Designing a minibinder against a DUF3499 domain-containing protein

The binder covers a surface made mostly of loops, joined by parts of the target's strands and a helix. Aromatic and nonpolar side chains form one patch, and arginines lie around it. The target is a DUF3499 domain-containing protein from Actinomycetota, possibly a single domain of it.

Target sequence: MTGRHCSRTGCRAQAVVTLTYDYRDSLVAVGPLSPAPDPHGYDLCAEHDRRLLVPRGWDTVRYGAGPA

Starting binder, 93 residues: SKPKYMEILMLMMNEASDLEPELKRELKEGKPEAKEKLKILKEIMSILDKANKKGFDKMSEKELKNVVEKLIKKFEKLGPNAEEFVKMVKNML

No experiment stands behind these structures or binding outcomes; all are predictions.

The binder's first helix supplies most of the starting interface. Its M6, E7, M10 and L11 lie across target Y21, Y23, Y42, P55 and W58, while its N14, E15, S17 and D18 make polar contacts around target R8, H48, R51 and L53. Each design edits the best binder so far, called the incumbent, and is compared with it.

1. M6I changes a methionine in helix 1 that packs against target Y23 and W58. Once it is introduced, the binder is predicted to bind more tightly, and this design becomes the incumbent. Isoleucine keeps those neighbours and reaches target Y21. Elsewhere, binder P3 and D57 gain hydrogen bonds to target Y21 and W58 respectively, while binder E7 stops packing on Y23. A stiffer, branched side chain may fit the aromatic patch better.

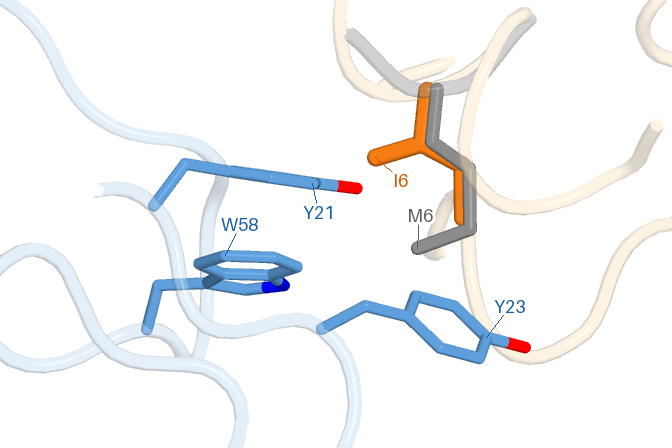
M6I beside target Y21, Y23 and W58, with the old side chain gray, the new one orange and target residues blue. The close-ups each come from a single predicted structure, whose polar contacts are dashed; the text follows the consensus of the predictions, so the two can differ.

2. K53E/P80E changes a lysine in helix 2 that only grazes target R56 and a proline in helix 4 with no lasting target contact. Predicted binding remains comparable, and neither edit is kept. Neither glutamate makes a firm contact, so an opposite charge merely near an arginine appears insufficient.

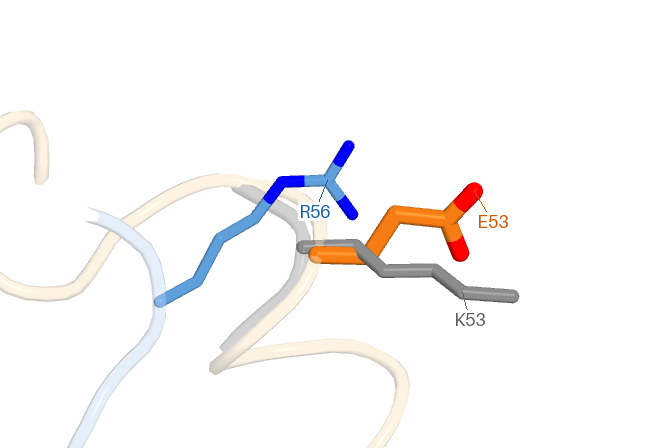
K53E near target R56.

3. P21D/G55E puts acids in helix 1 and a loop, replacing residues with no steady target contact. Should the binder carry this pair, its affinity is expected to rise, and both edits enter the incumbent. Binder D21 forms a salt bridge with target R51, and binder E55 packs against and pairs with target R56. Binder D57 also gains packing on target W58, while binder N52 leaves target P55. Charge complementarity is a plausible reason, but neither edit can be credited separately.

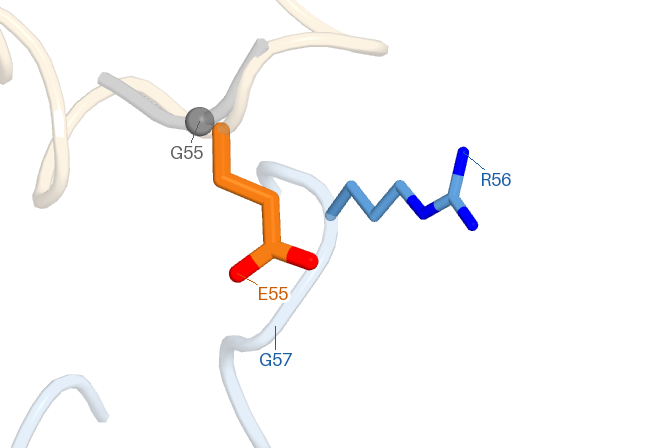
G55E beside target R56 and G57.

4. S17E replaces a serine in helix 1 that hydrogen-bonds to target R51 through both backbone and side chain. After this edit, the modelled binder holds on about as tightly as the incumbent, which stays. Glutamate packs against target L53 instead of pairing with R51, and binder M10 loses touch with target V28. The new packing may offset the lost bonds.

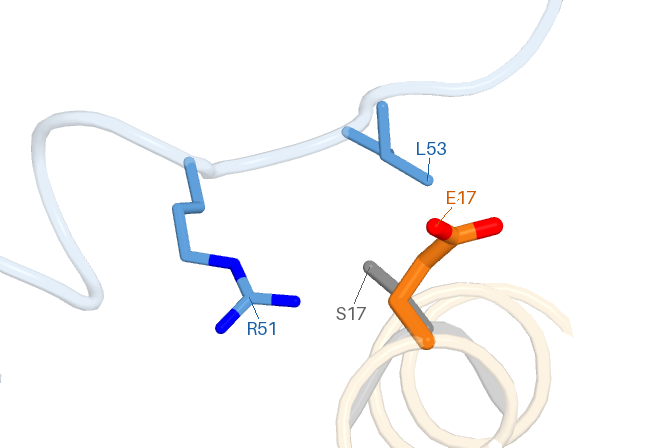
S17E beside target R51 and L53.

5. P3N replaces a proline at the start of helix 1 that rests on target Y23. The variant's predicted engagement with the target intensifies, and it becomes the incumbent. Asparagine still rests on Y23. Binder E7 gains a hydrogen bond to that tyrosine, and binder M10 packs on target W58 while leaving V28. The benefit may be indirect, with the helix settling differently once the proline ring is gone.

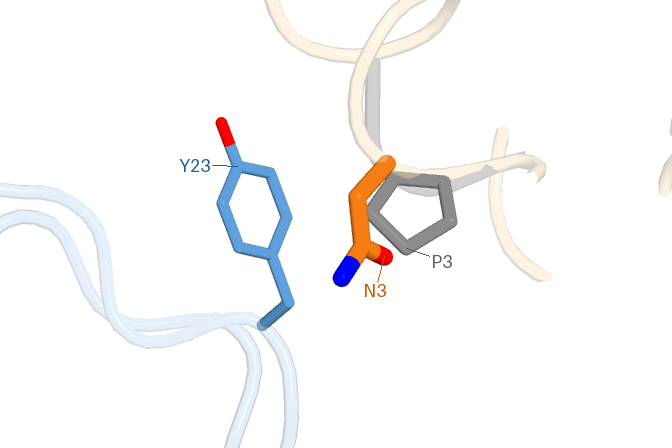
P3N beside target Y23.

6. E55M replaces the loop glutamate that packs against target R56 and forms a salt bridge with it. Once methionine is introduced, the binder is predicted to be neither tighter nor weaker, so E55 stays. The packing survives without the salt bridge. The charge therefore seems dispensable, perhaps because an exposed ion pair competes with water.

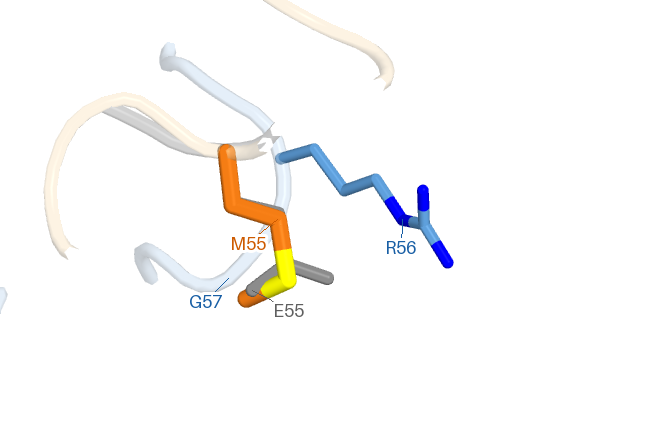
E55M beside target R56 and G57.

7. E7Q changes a glutamate in helix 1 that packs on target Y21 and Y42 and hydrogen-bonds to Y23 and Y42. Computed binding deteriorates, and the edit is dropped. Glutamine only brushes Y21 and Y23, and the hydrogen bonds disappear. Since the side chains are similar in size, the likely difference is that a charged carboxylate accepts bonds from tyrosine hydroxyls better than an amide does.

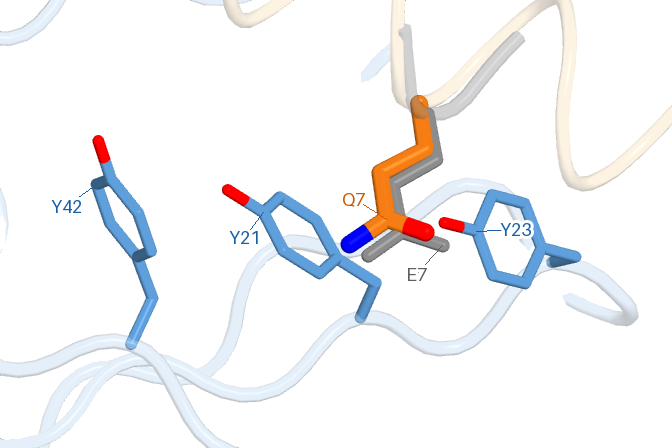
E7Q among target Y21, Y23 and Y42.

8. F85T replaces a phenylalanine in helix 4 that leans on target T9. Should the binder carry it, affinity is expected to hold steady, so the incumbent stands. Threonine hydrogen-bonds to T9, as binder E15 now does too. Binder N14 gains packing on target R8, but binder L11 loses target Y42. Polar gains and nonpolar losses may roughly cancel.

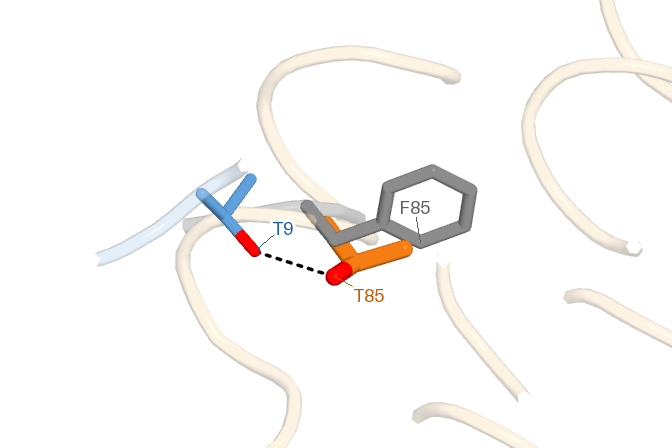
F85T beside target T9.

9. F56Y adds a hydroxyl to a loop phenylalanine that sits against target P55. After this edit, the binder is predicted to hold the target about as tightly as the incumbent, and F56 is retained. Tyrosine keeps the proline contact, and binder M13 picks up target L53. The ring probably does the work, as the hydroxyl finds no partner on the target.

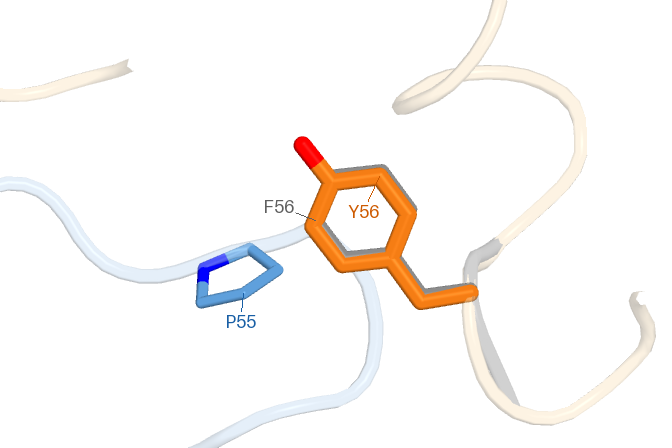
F56Y against target P55.

10. L11K changes a leucine in helix 1 that packs on target Y42. The variant's modelled engagement fades, and it is set aside. Lysine only skims target Y21 and Y42, and binder E7 loses its packing on both, although binder D18 gains packing on target H48. The leucine's contact also vanished in design 8 without a net predicted cost, so the trouble may be that a positive charge here disturbs E7.

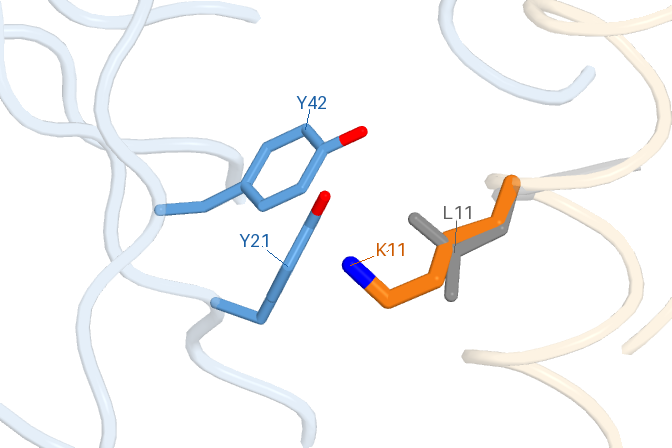
L11K near target Y21 and Y42.

11. E7L puts a nonpolar residue in place of the glutamate that contacts target Y21, Y23 and Y42. Once it is introduced, the binder is predicted to be far weaker, and E7 stays. Leucine keeps only the packing on Y21. Binder M10 shifts from target W58 to V54, and binder M13 from target P55 to L53. Leucine cannot hydrogen-bond to the tyrosine hydroxyls, which may let the helix slip. An aromatic neighbourhood does not always favor a greasy side chain.

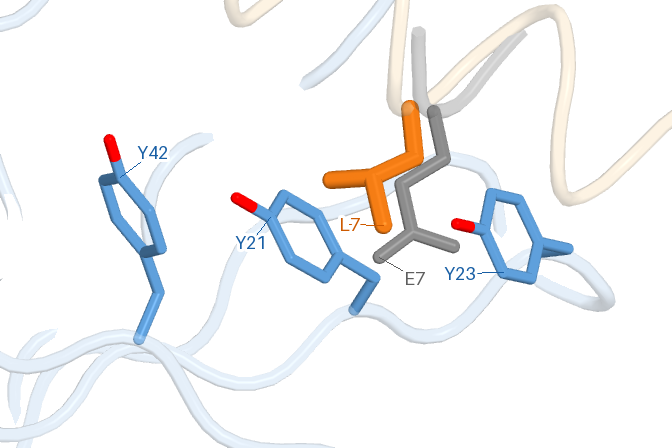
E7L among target Y21, Y23 and Y42.

12. E33Y changes a glutamate in helix 2 that has no stable contact with the target. Predicted binding remains comparable, and the edit is not carried forward. Tyrosine makes no stable contact either, presumably because the position lies too far from the interface.

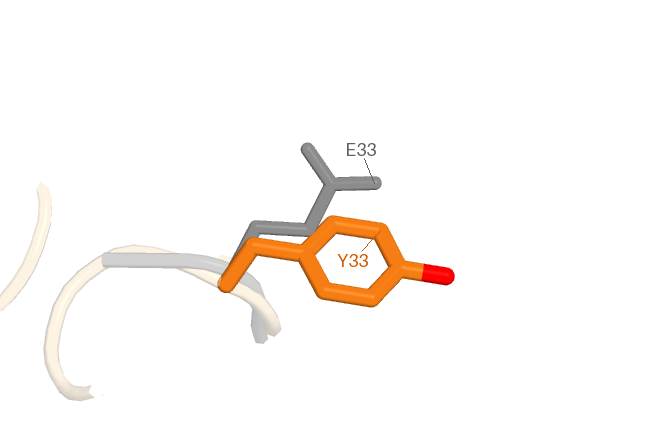
E33Y, with no target residue close enough to be drawn.

13. N14V replaces an asparagine in helix 1 that packs on target L53 and hydrogen-bonds to its backbone, while its own backbone bonds to target R8. Should the binder carry valine here, its affinity is expected to fall sharply, so the edit is rejected. Valine merely packs on R8. Binder E15 loses its salt bridge to R8, E7 its bond to target Y23, and M13 its contact with target P55, while binder D18 gains packing on target H48. Such widespread losses suggest that the asparagine's amide holds the helix in register.

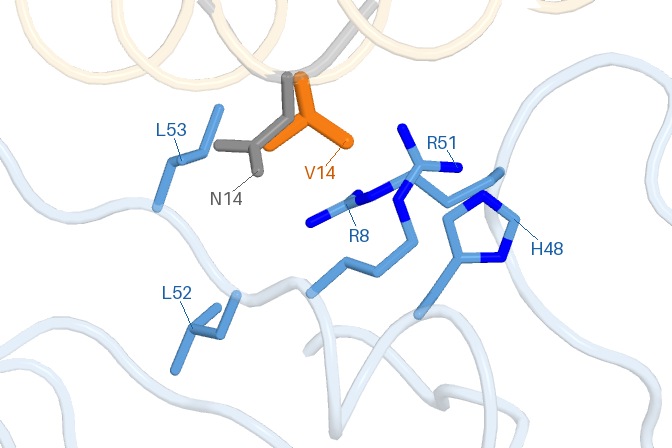
N14V near target R8, H48, R51, L52 and L53.

14. S17E again replaces the serine bonded to target R51, now in a binder carrying N3. The modelled binder holds on about as tightly as the incumbent, which is unchanged. Glutamate once more trades the R51 bonds for packing on target L53, and binder D18 gains packing on target H48. Binder D18 and D21 already pair with R51, which may make the serine's bonds expendable.

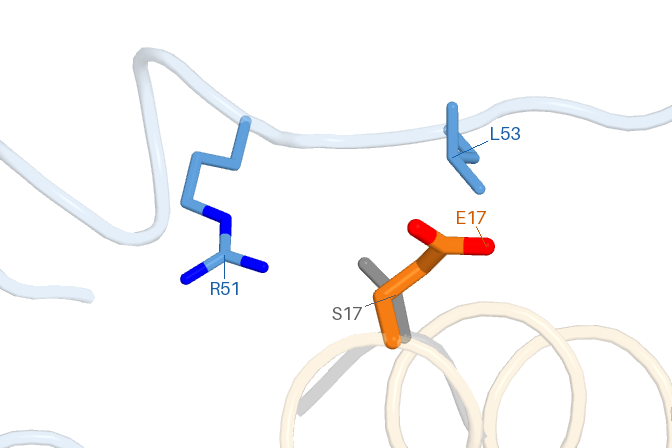
S17E near target R51 and L53.

15. E7R reverses the charge of the glutamate that packs on target Y21 and Y42 and bonds to Y23 and Y42. The variant's predicted engagement fades, and it is discarded. Arginine retains only the packing on Y21. Its side chain donates hydrogen bonds rather than accepting them, so, as with glutamine and leucine, the missing carboxylate is the likely cause.

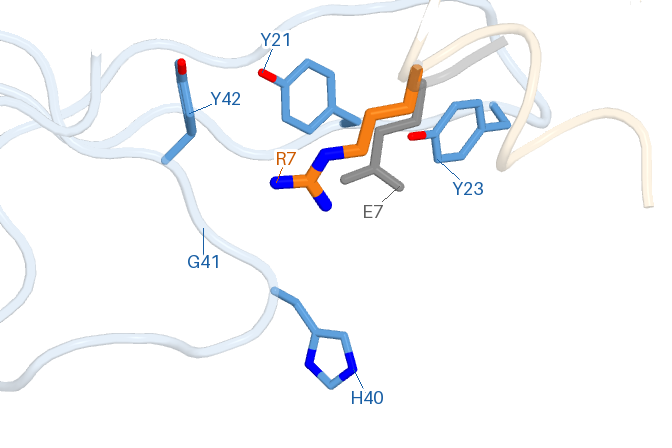
E7R near target Y21, Y23, H40, G41 and Y42.

16. S17L substitutes a nonpolar side chain for the serine that hydrogen-bonds to target R51. With it, the binder is predicted to be neither tighter nor weaker, and S17 remains. Leucine gives up those bonds and packs on target L53, while binder D18 packs on target H48. Glutamate did the same, suggesting that this position tolerates either kind of contact.

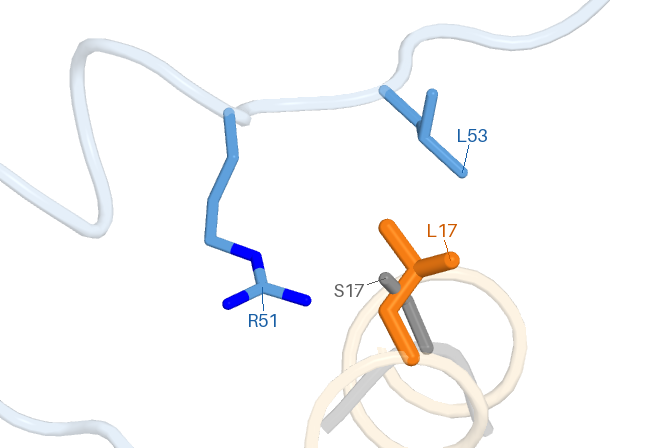
S17L beside target R51 and L53.

17. M88Q changes a methionine in helix 4 with no persistent target contact. Computed binding remains comparable, and the incumbent stays. Glutamine gains a hydrogen bond to target T9. As in design 8, bonding to this threonine brings no evident advantage, possibly because water serves it equally well.

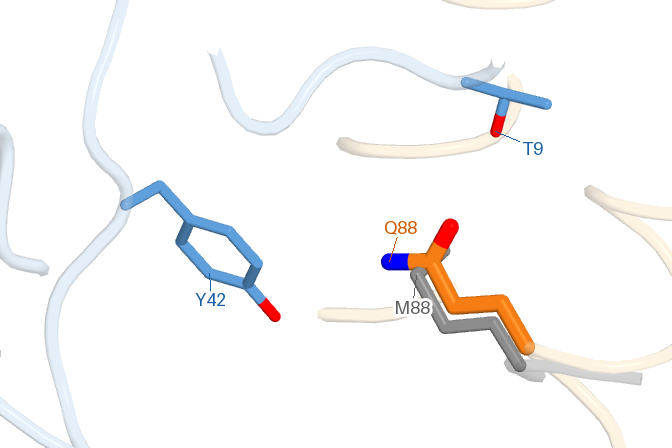
M88Q near target T9 and Y42.

The best binder overall is design 5, which carries P3N/M6I/P21D/G55E. It is predicted to bind far better than the starting binder, and its interface is modelled with confidence.

Final sequence: SKNKYIEILMLMMNEASDLEDELKRELKEGKPEAKEKLKILKEIMSILDKANKKEFDKMSEKELKNVVEKLIKKFEKLGPNAEEFVKMVKNML

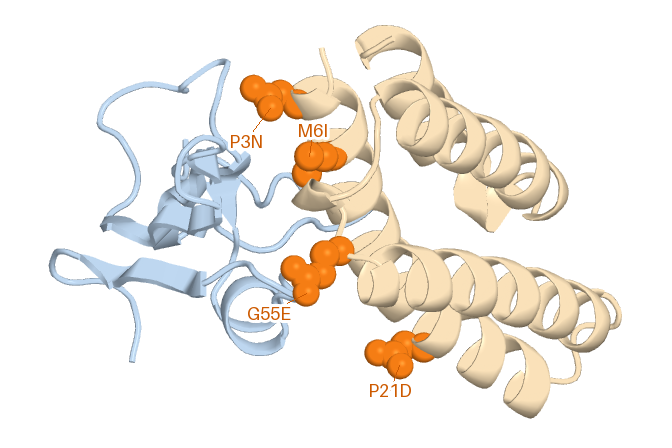
The final complex, with the target pale blue, the binder pale orange and the side chains that differ from the start as orange spheres.

The predictions favor a binder whose first helix combines nonpolar packing with precisely placed polar groups. Binder position 7 is best served by glutamate, bonding to target Y23 and Y42, and position 14 by asparagine, bonding to the backbone of target L53. Around them, binder I6, M10, L11 and M13 cover the target's aromatic patch and P55. Isoleucine is preferred to methionine at position 6, and asparagine to proline at position 3.

Acids suit the target's arginines. Binder E15, D18 and D21 meet target R8 and R51, and binder E55 meets target R56, though methionine does about as well at 55. Binder position 56 accepts phenylalanine or tyrosine against target P55, and positions 17, 85 and 88 tolerate the substitutions tried without predicted gain. The predictions argue against glutamine or arginine at binder position 7 and lysine at 11, and most strongly against leucine at 7 or valine at 14, where a nonpolar side chain displaces a hydrogen-bonding anchor.